# Mutating a minibinder against a nuclear transport factor 2 family protein

The target is a nuclear transport factor 2 family protein from Lactobacillales.

Target sequence: MTEQLLEKHFRQVNRAMVDQDIDTLEVLLDKEMSLIHMTGYVQPKAEWLADIASGQMSYFSSTHEKVENVKIEGNRAKMTSYDLVEASIWGSTRHTWRLKMDVHFEKKDGDWKIVKQIASTF

Starting binder: MKKYELTESQKDAILFVEAFLGKMVKIYGKTVDPKAYEEYVEKVVNGASPEELLEALKKIIKQ

Modelled complex:
């Protein structure tokens, strides 16, 4: 039940990033959410959303493969999601990345928000 | 130039670093040190820790 909600939440984030739906991303992501890239670069929410809006990060598709290691402790949760994400990142050639995402959630005012995403590859 | 037999994961990591460096050069006007970049790639291939990779990444980019 809660695990399915967390997975659905993250899949909605990925759908919104592909659609450049900034308004939906603003709602689903905590105001202080950060995206930690596989280089170790910590990208604040505002920068990530600006890059999506400007096309500096262009997402063309996201194929969800699985979720595992779901852990829920009170108002905090985390999971690992495996997704194939086709993107052109900061002027790169369009490429499909095999992303292993460690996704951290906090429940705030009855709603789960993503507070951190940590990217690696698989 | 060294040649590496890379896993798909390592190829993805290296491609992402190249995209990141492109952002630093194009948007922020940074300069890339090619020898430091080669050292970073070697650390990726050898499974360096995130902290080691972050420190190595800092060496690639000059003000």
């Amino acid at each position: 039940m809660t695990e399915q909600l967390l997975e659905k939440h993250f899949r909605q984030v990925n759908r919104a990033m592909v659609d450049q739906d900034i308004d939906t991303l603003e709602v689903l992501l905590d105001k202080e959410m950060s995206l930690i890239h596989m280089t170790g670069y910590v990208q604040p929410k505002a920068e990530w959303l600006a890059d999506i809006a400007s096309g500096q990060m262009s997402y063309f598709s996201s194929t969800h493969e699985k979720v595992e290691n779901v852990k829920i402790e009170g108002n905090r949760a985390k999971m690992t999601s495996y997704d194939l994400v086709e993107a052109s990142i900061w002027g790169s050639t369009r490429h499909t990345w095999r992303l292993k995402m460690d996704v951290h959630f906090e429940k705030k005012d009855g709603d789960w928000k993503i507070v951190k995403q940590i990217a690696s590859t698989f | 130039m060294k040649k590496y037999e890379l896993t798909e994961s390592q190829k993805d990591a290296i491609l992402f670093v190249e995209a990141f460096l492109g952002k630093m050069v194009k948007i922020y006007g940074k300069t890339v040190d090619p020898k430091a970049y080669e050292e970073y790639v070697e650390k990726v291939v050898n499974g360096a820790s995130p902290e080691e990779l972050l420190e190595a990444l800092k060496k690639i980019i000059k003000q």

Every structure and outcome here is computed, and none has been confirmed by experiment.

1. In the binder's first helix, K23 forms salt bridges with target E47 and D51 and rests against target W90, while M24 has no steady contact. Does K23Y + M24F give better predicted affinity than the parent, meaning the best design so far? No, predicted affinity is poorer. The variant has no reliable pose. Losing the salt bridges or adding bulk at 24 could be responsible.

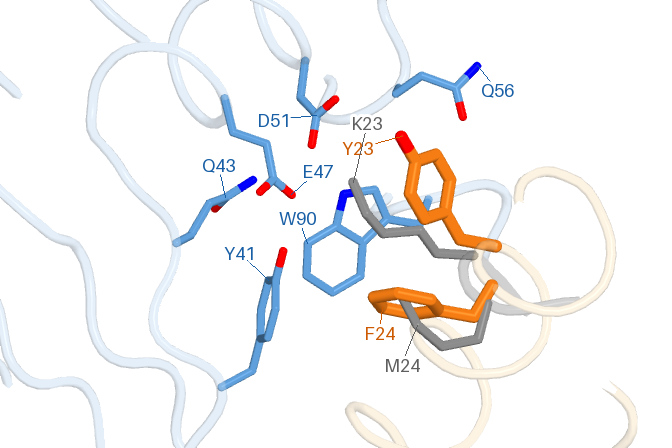
K23Y + M24F laid onto the parent's pose near target E47, D51 and W90, with old side chains gray, new ones orange and target residues blue. These views use one predicted model apiece and draw its polar contacts as dashes; the discussion ignores those that don't recur across predictions.

2. Binder F16, also in helix 1, lies against target H37, M38, T39, I89, W90 and W97, and K23 pairs with the target's two acids. What is the predicted effect of F16L + K23M? Affinity decreases, and the binding mode is again uncertain. Shrinking a central hydrophobic residue while removing a charge may weaken two anchors at once.

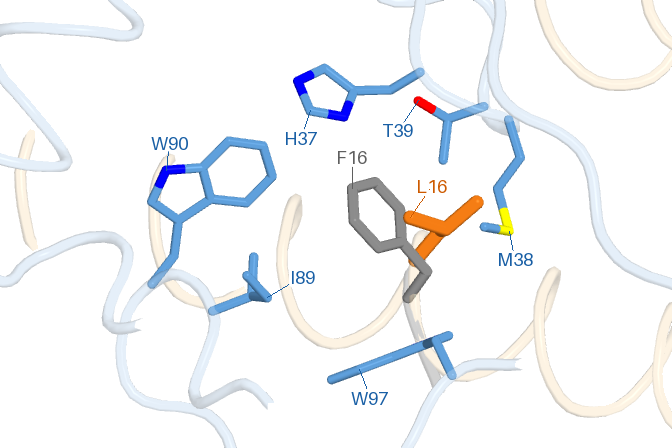
F16L laid onto the parent's pose among target H37, M38, T39, I89, W90 and W97.

3. Binder A13, in helix 1, only grazes target M38 and T121. Could A13I boost predicted binding? No, it likely stays level, so the parent is kept. Isoleucine reaches the target's M38–T39 loop, and binder D12 gains a salt bridge to target R98. However, binder S9 and D12 each lose a hydrogen bond involving backbone, so gains and losses may cancel.

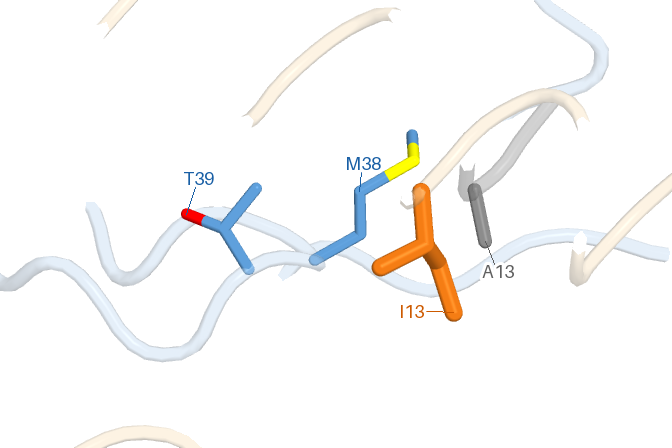
A13I beside target M38 and T39.

4. Does A13R, replacing the same lightly engaged alanine, compromise predicted recognition of the target? No, recognition is predicted to improve, and this variant becomes the parent. Arginine lies along target M38 and hydrogen-bonds to its backbone, although binder V17 loses touch with target T39. A long side chain with a polar tip plausibly suits a loop that offers both a greasy surface and exposed backbone.

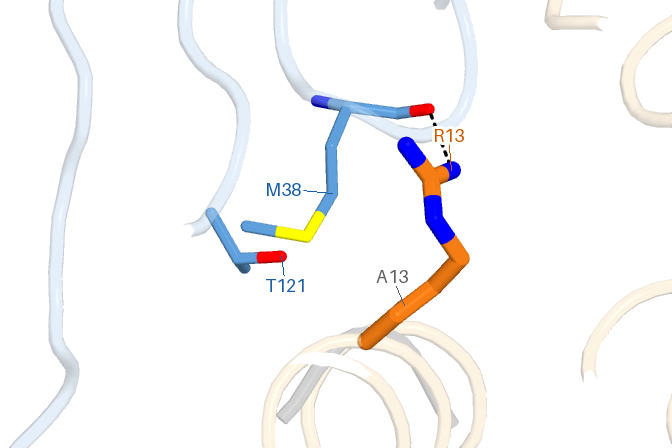
A13R with target M38 and T121.

5. Binder F16 sits against target H37, M38, T39, I89 and W90, while L54, in helix 3, just brushes target T39 and G40. Does F16D + L54I give better predicted affinity than the parent? No, it is far poorer, and no dependable pose emerges. The aspartate is the likelier cause, since burying a charge in a largely nonpolar patch is costly, but it is not tested alone.

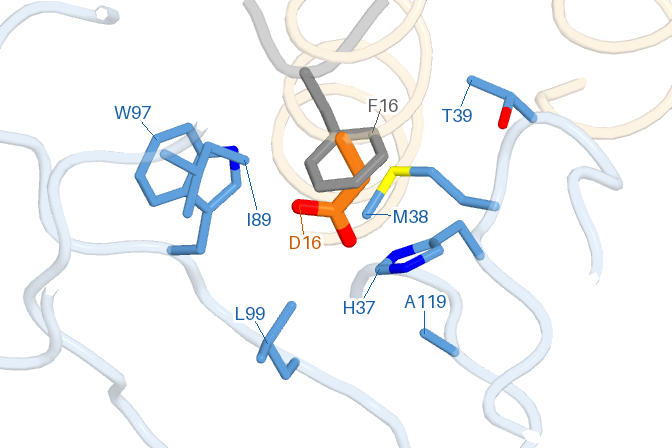
F16D laid onto the parent's pose near target M38, T39, I89 and W97.

6. Along binder helix 1, F16 covers that patch, F20 touches target T39, Y41 and W90, and K23 pairs with target E47 and D51. How does F16L + F20V + K23R affect predicted affinity? It decreases sharply, and the variant cannot be placed with confidence. Arginine preserves the charge, so shrinking both aromatic residues together seems the more probable problem.

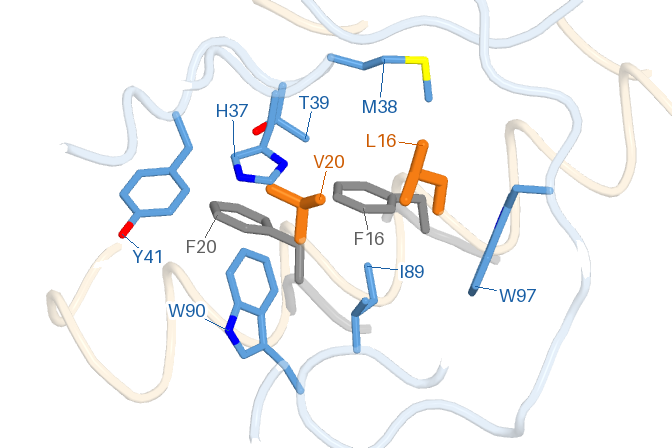
F16L and F20V near target T39, Y41, I89, W90 and W97.

7. The parent still has F16 on the hydrophobic patch and K23 between the target's acids and W90. Could F16L + K23Y boost predicted binding? Yes, it likely does, and both mutations carry forward. L16 touches target M38, T39 and W97. Y23 hydrogen-bonds to target E47 and D51 and packs against both, as well as W90. Binder M24 and Y28 now reach target Y41, and Y28 also bonds to E47, while binder S9 releases target T121. Each mutation appeared earlier in a losing variant, so the benefit probably depends on the pairing, or on the R13 those variants sometimes lacked.

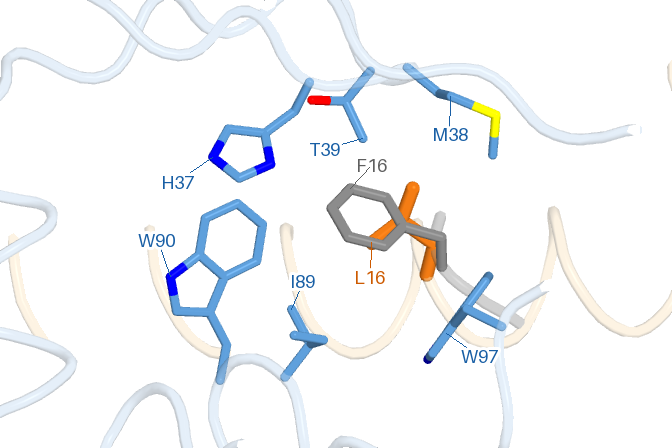
F16L among target H37, M38, T39, I89, W90 and W97.

8. Binder R13 now scarcely meets target M38, and L54 rests on target T39. Does R13I + L54R compromise predicted recognition? No, it improves, making this the new parent. The pose shifts, with I13 against M38 and R54 along target G40 and V42. Binder S9 regains its hydrogen bond to target T121 and L16 reaches target I89, while Y23 loses its bond to E47 and its packing on D51. Isoleucine at 13 made no clear difference earlier, which hints at a role for R54 or the new pose, though neither mutation is isolated here.

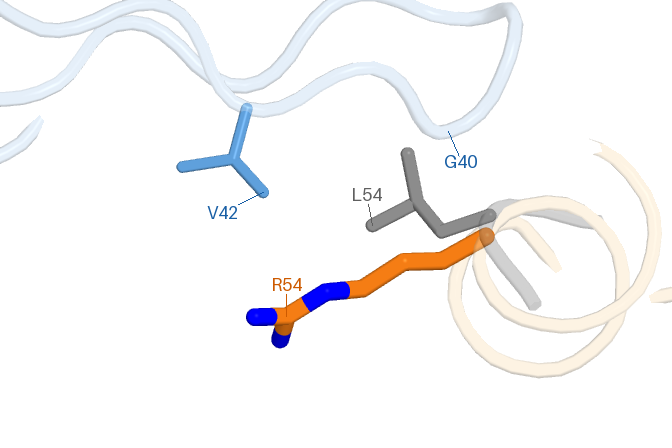
L54R beside target G40 and V42, with the old binder laid onto the new pose.

9. Binder L57, in helix 3, leans on target Y41. Does L57Y give better predicted affinity than the parent? No, it is much poorer. Tyrosine touches target G40 as well as Y41, but binder L53 loses target T39 and binder D12 loses target T121. The larger ring may prop the binder away from its other contacts.

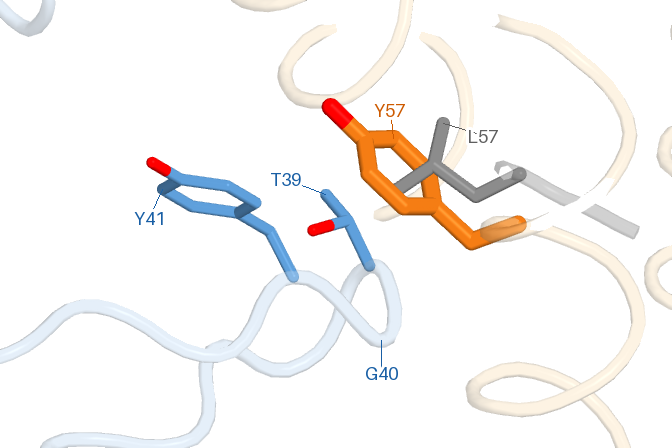
L57Y near target T39, G40 and Y41.

10. Binder L16 nestles among target M38, T39, I89, W90 and W97, and Y23 lies against target Q56 and W90. What does L16K + Y23R do to predicted affinity? It decreases greatly. R23 restores salt bridges to target E47 and D51, but K16 keeps only T39, I89 and W97. As with aspartate, a charge at 16 probably costs too much to bury, although losing the tyrosine may contribute.

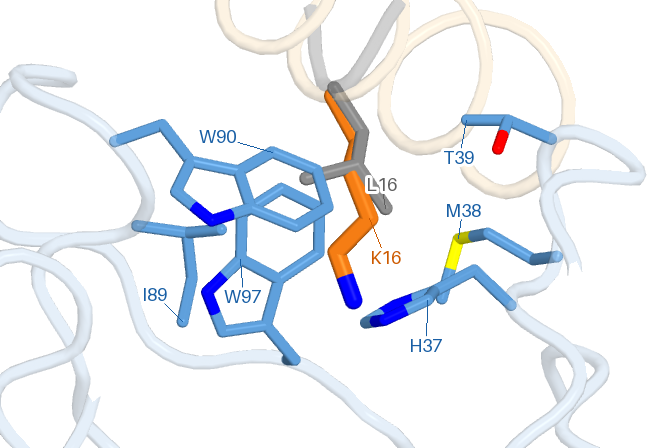
L16K among target M38, T39, I89, W90 and W97.

11. Binder A19, in helix 1, makes only glancing contact with target I89, W90 and S92. Could A19I boost predicted binding? No, it likely stays level, and the parent stands. Isoleucine settles against W90 and S92, but binder D12 loses its hydrogen bond to target H95, perhaps offsetting the extra packing.

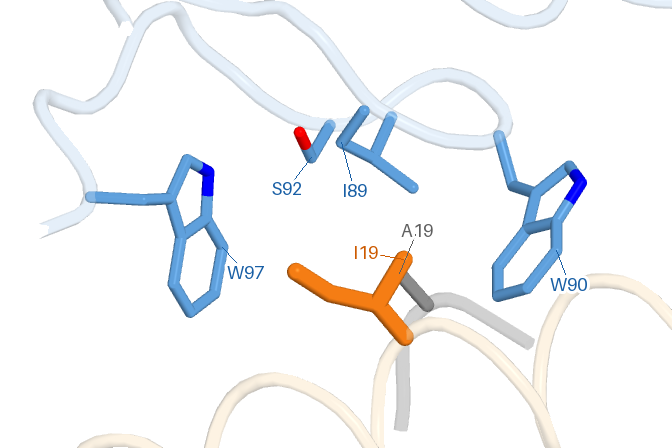
A19I near target I89, W90, S92 and W97.

12. Binder I13 contacts target M38, and Y23 contacts target Q56 and W90. Does I13F + Y23S compromise predicted recognition? Yes, severely, and the model finds no convincing pose. Serine is probably too short to cover W90, and phenylalanine may crowd the M38 loop. Their effects cannot be separated.

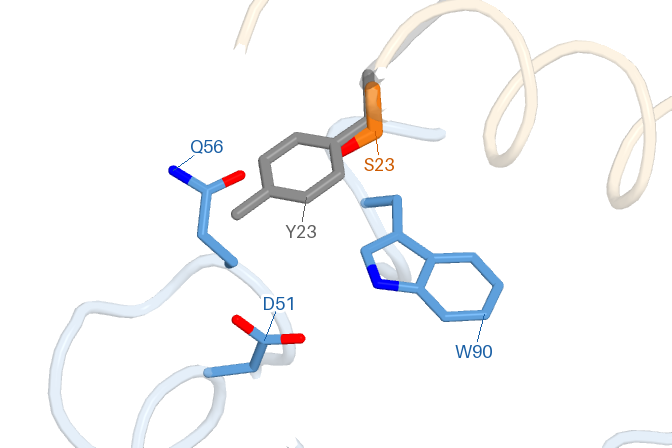
Y23S near target D51, Q56 and W90.

13. In binder helix 1, S9 hydrogen-bonds to target T121, D12 bonds to target H95 and touches W97 and T121, and F20 meets target Y41 and W90. Does S9K + D12S + F20Y give better predicted affinity than the parent? No, it is poorer. Y20 keeps the same partners, but K9 merely rests on T121 and S12 retains only W97. Binder L53 also leaves target T39. The missing hydrogen bonds are a plausible explanation.

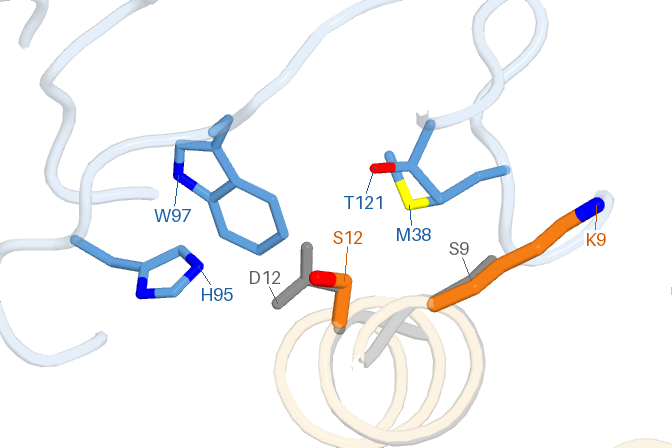
D12S and S9K near target M38, H95, W97 and T121.

14. In binder helix 3, L53 lies on target T39 and L57 on target Y41. What is the predicted effect of L53Y + L57F? Affinity falls steeply. Y53 hydrogen-bonds to the backbone of target M38, and F57 spreads over T39, G40 and Y41. Yet binder R54 loses target V42, and D12 again loses target T121. Together with L57Y, this suggests that a ring at 57 disturbs the fit even while adding local contacts.

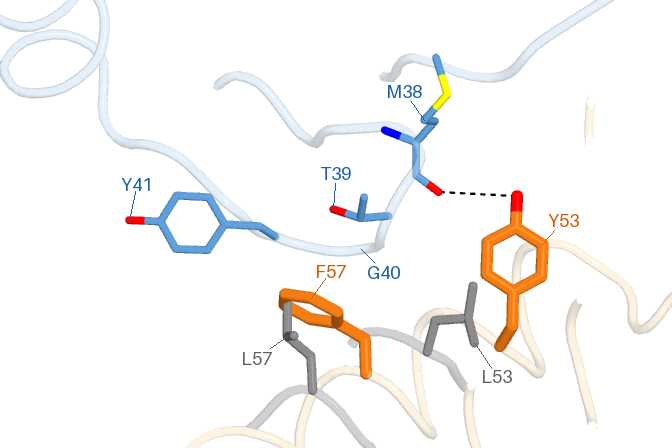
L53Y and L57F near target M38, T39, G40 and Y41.

15. Binder L15, in helix 1, sits against the target strand residues H95 and W97. Could L15F boost predicted binding? No, it likely stays about the same, so leucine remains. Phenylalanine keeps both partners and adds target S92, but extra nonpolar bulk seems to offer little here.

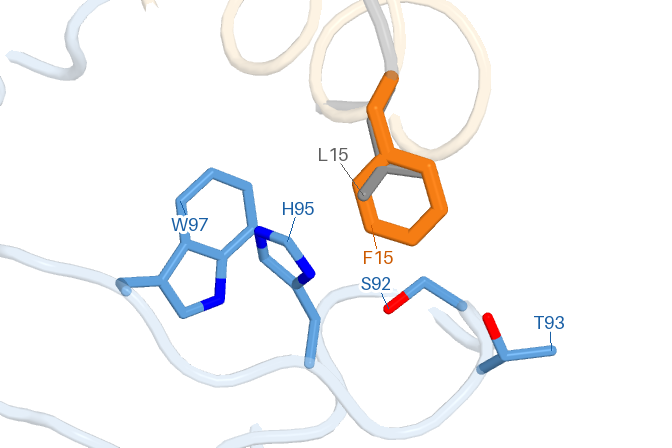
L15F near target S92, T93, H95 and W97.

16. Binder F20 contacts the rings of target Y41 and W90. Does F20I compromise predicted recognition? Yes, to a large degree. Isoleucine touches the same residues, and binder M24 gains Y41 while binder D12 loses target T121. These changes hardly explain so large a drop. A branched side chain may match the two rings less well than a flat one, and it also suits a helix less well.

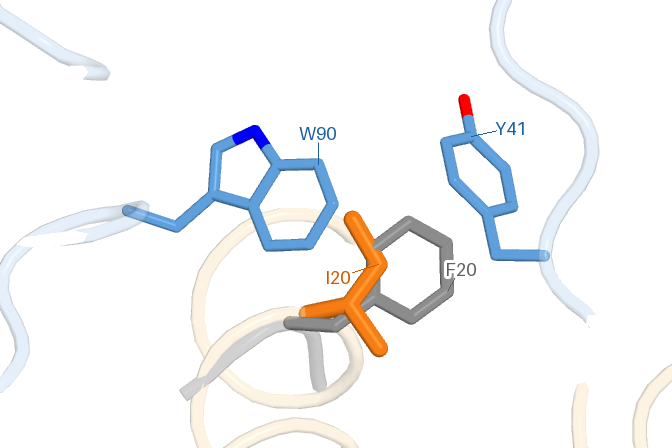
F20I with target Y41 and W90.

17. Binder L15 rests on target H95 and W97, K35 in helix 2 has no steady contact, and P50 in helix 3 skims target G40. Does L15R + K35E + P50S give better predicted affinity than the parent? Yes, and all three mutations are kept. R15 preserves the packing and adds a hydrogen bond to H95. E35 remains off the target, and S50 only grazes target I36 and G40. Arginine offers the most visible explanation, but the other two could act through the binder's charge or shape.

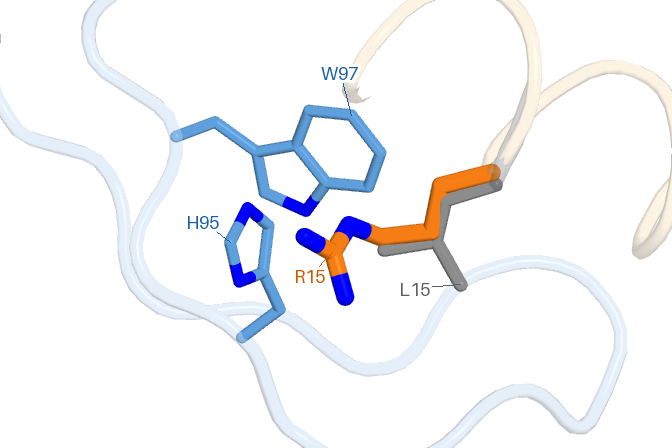
L15R with target H95 and W97.

This last variant is the best overall, with a confidently modelled interface and far better predicted binding than the start. Its net changes are A13I + L15R + F16L + K23Y + K35E + P50S + L54R.

Final binder: MKKYELTESQKDIIRLVEAFLGYMVKIYGKTVDPEAYEEYVEKVVNGASSEELREALKKIIKQ

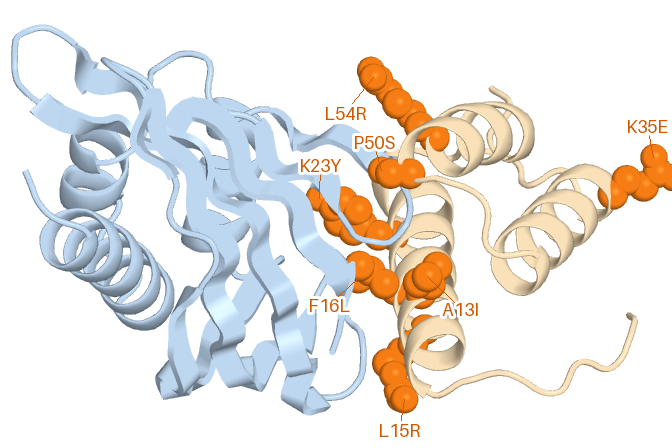
The final complex, with the target pale blue, the binder pale orange and side chains that differ from the start as orange spheres.

The predictions favor a binder whose first helix carries most of the interface. At its center they favor a hydrophobic residue at 16 against target T39, I89, W90 and W97, phenylalanine at 20 against target Y41 and W90, and tyrosine at 23 against target Q56 and W90. Toward the start of the helix, S9 supplies a hydrogen bond to target T121, D12 and R15 bond to target H95, and I13 and V17 cover the target's M38–T39 loop. Binder Y40 adds a bond to the backbone of target T39. In helix 3, the favored arrangement sets L53, R54 and L57 along target T39 through V42.

The predictions argue against a ring at 57 and a smaller, branched residue at 20. From combined mutations, they also caution against a charge at 16 and against removing the hydrogen bonds at 9 and 12. Extra nonpolar bulk at 15 or 19 brings no clear predicted gain, so added contacts appear useful only when the rest of the interface still fits.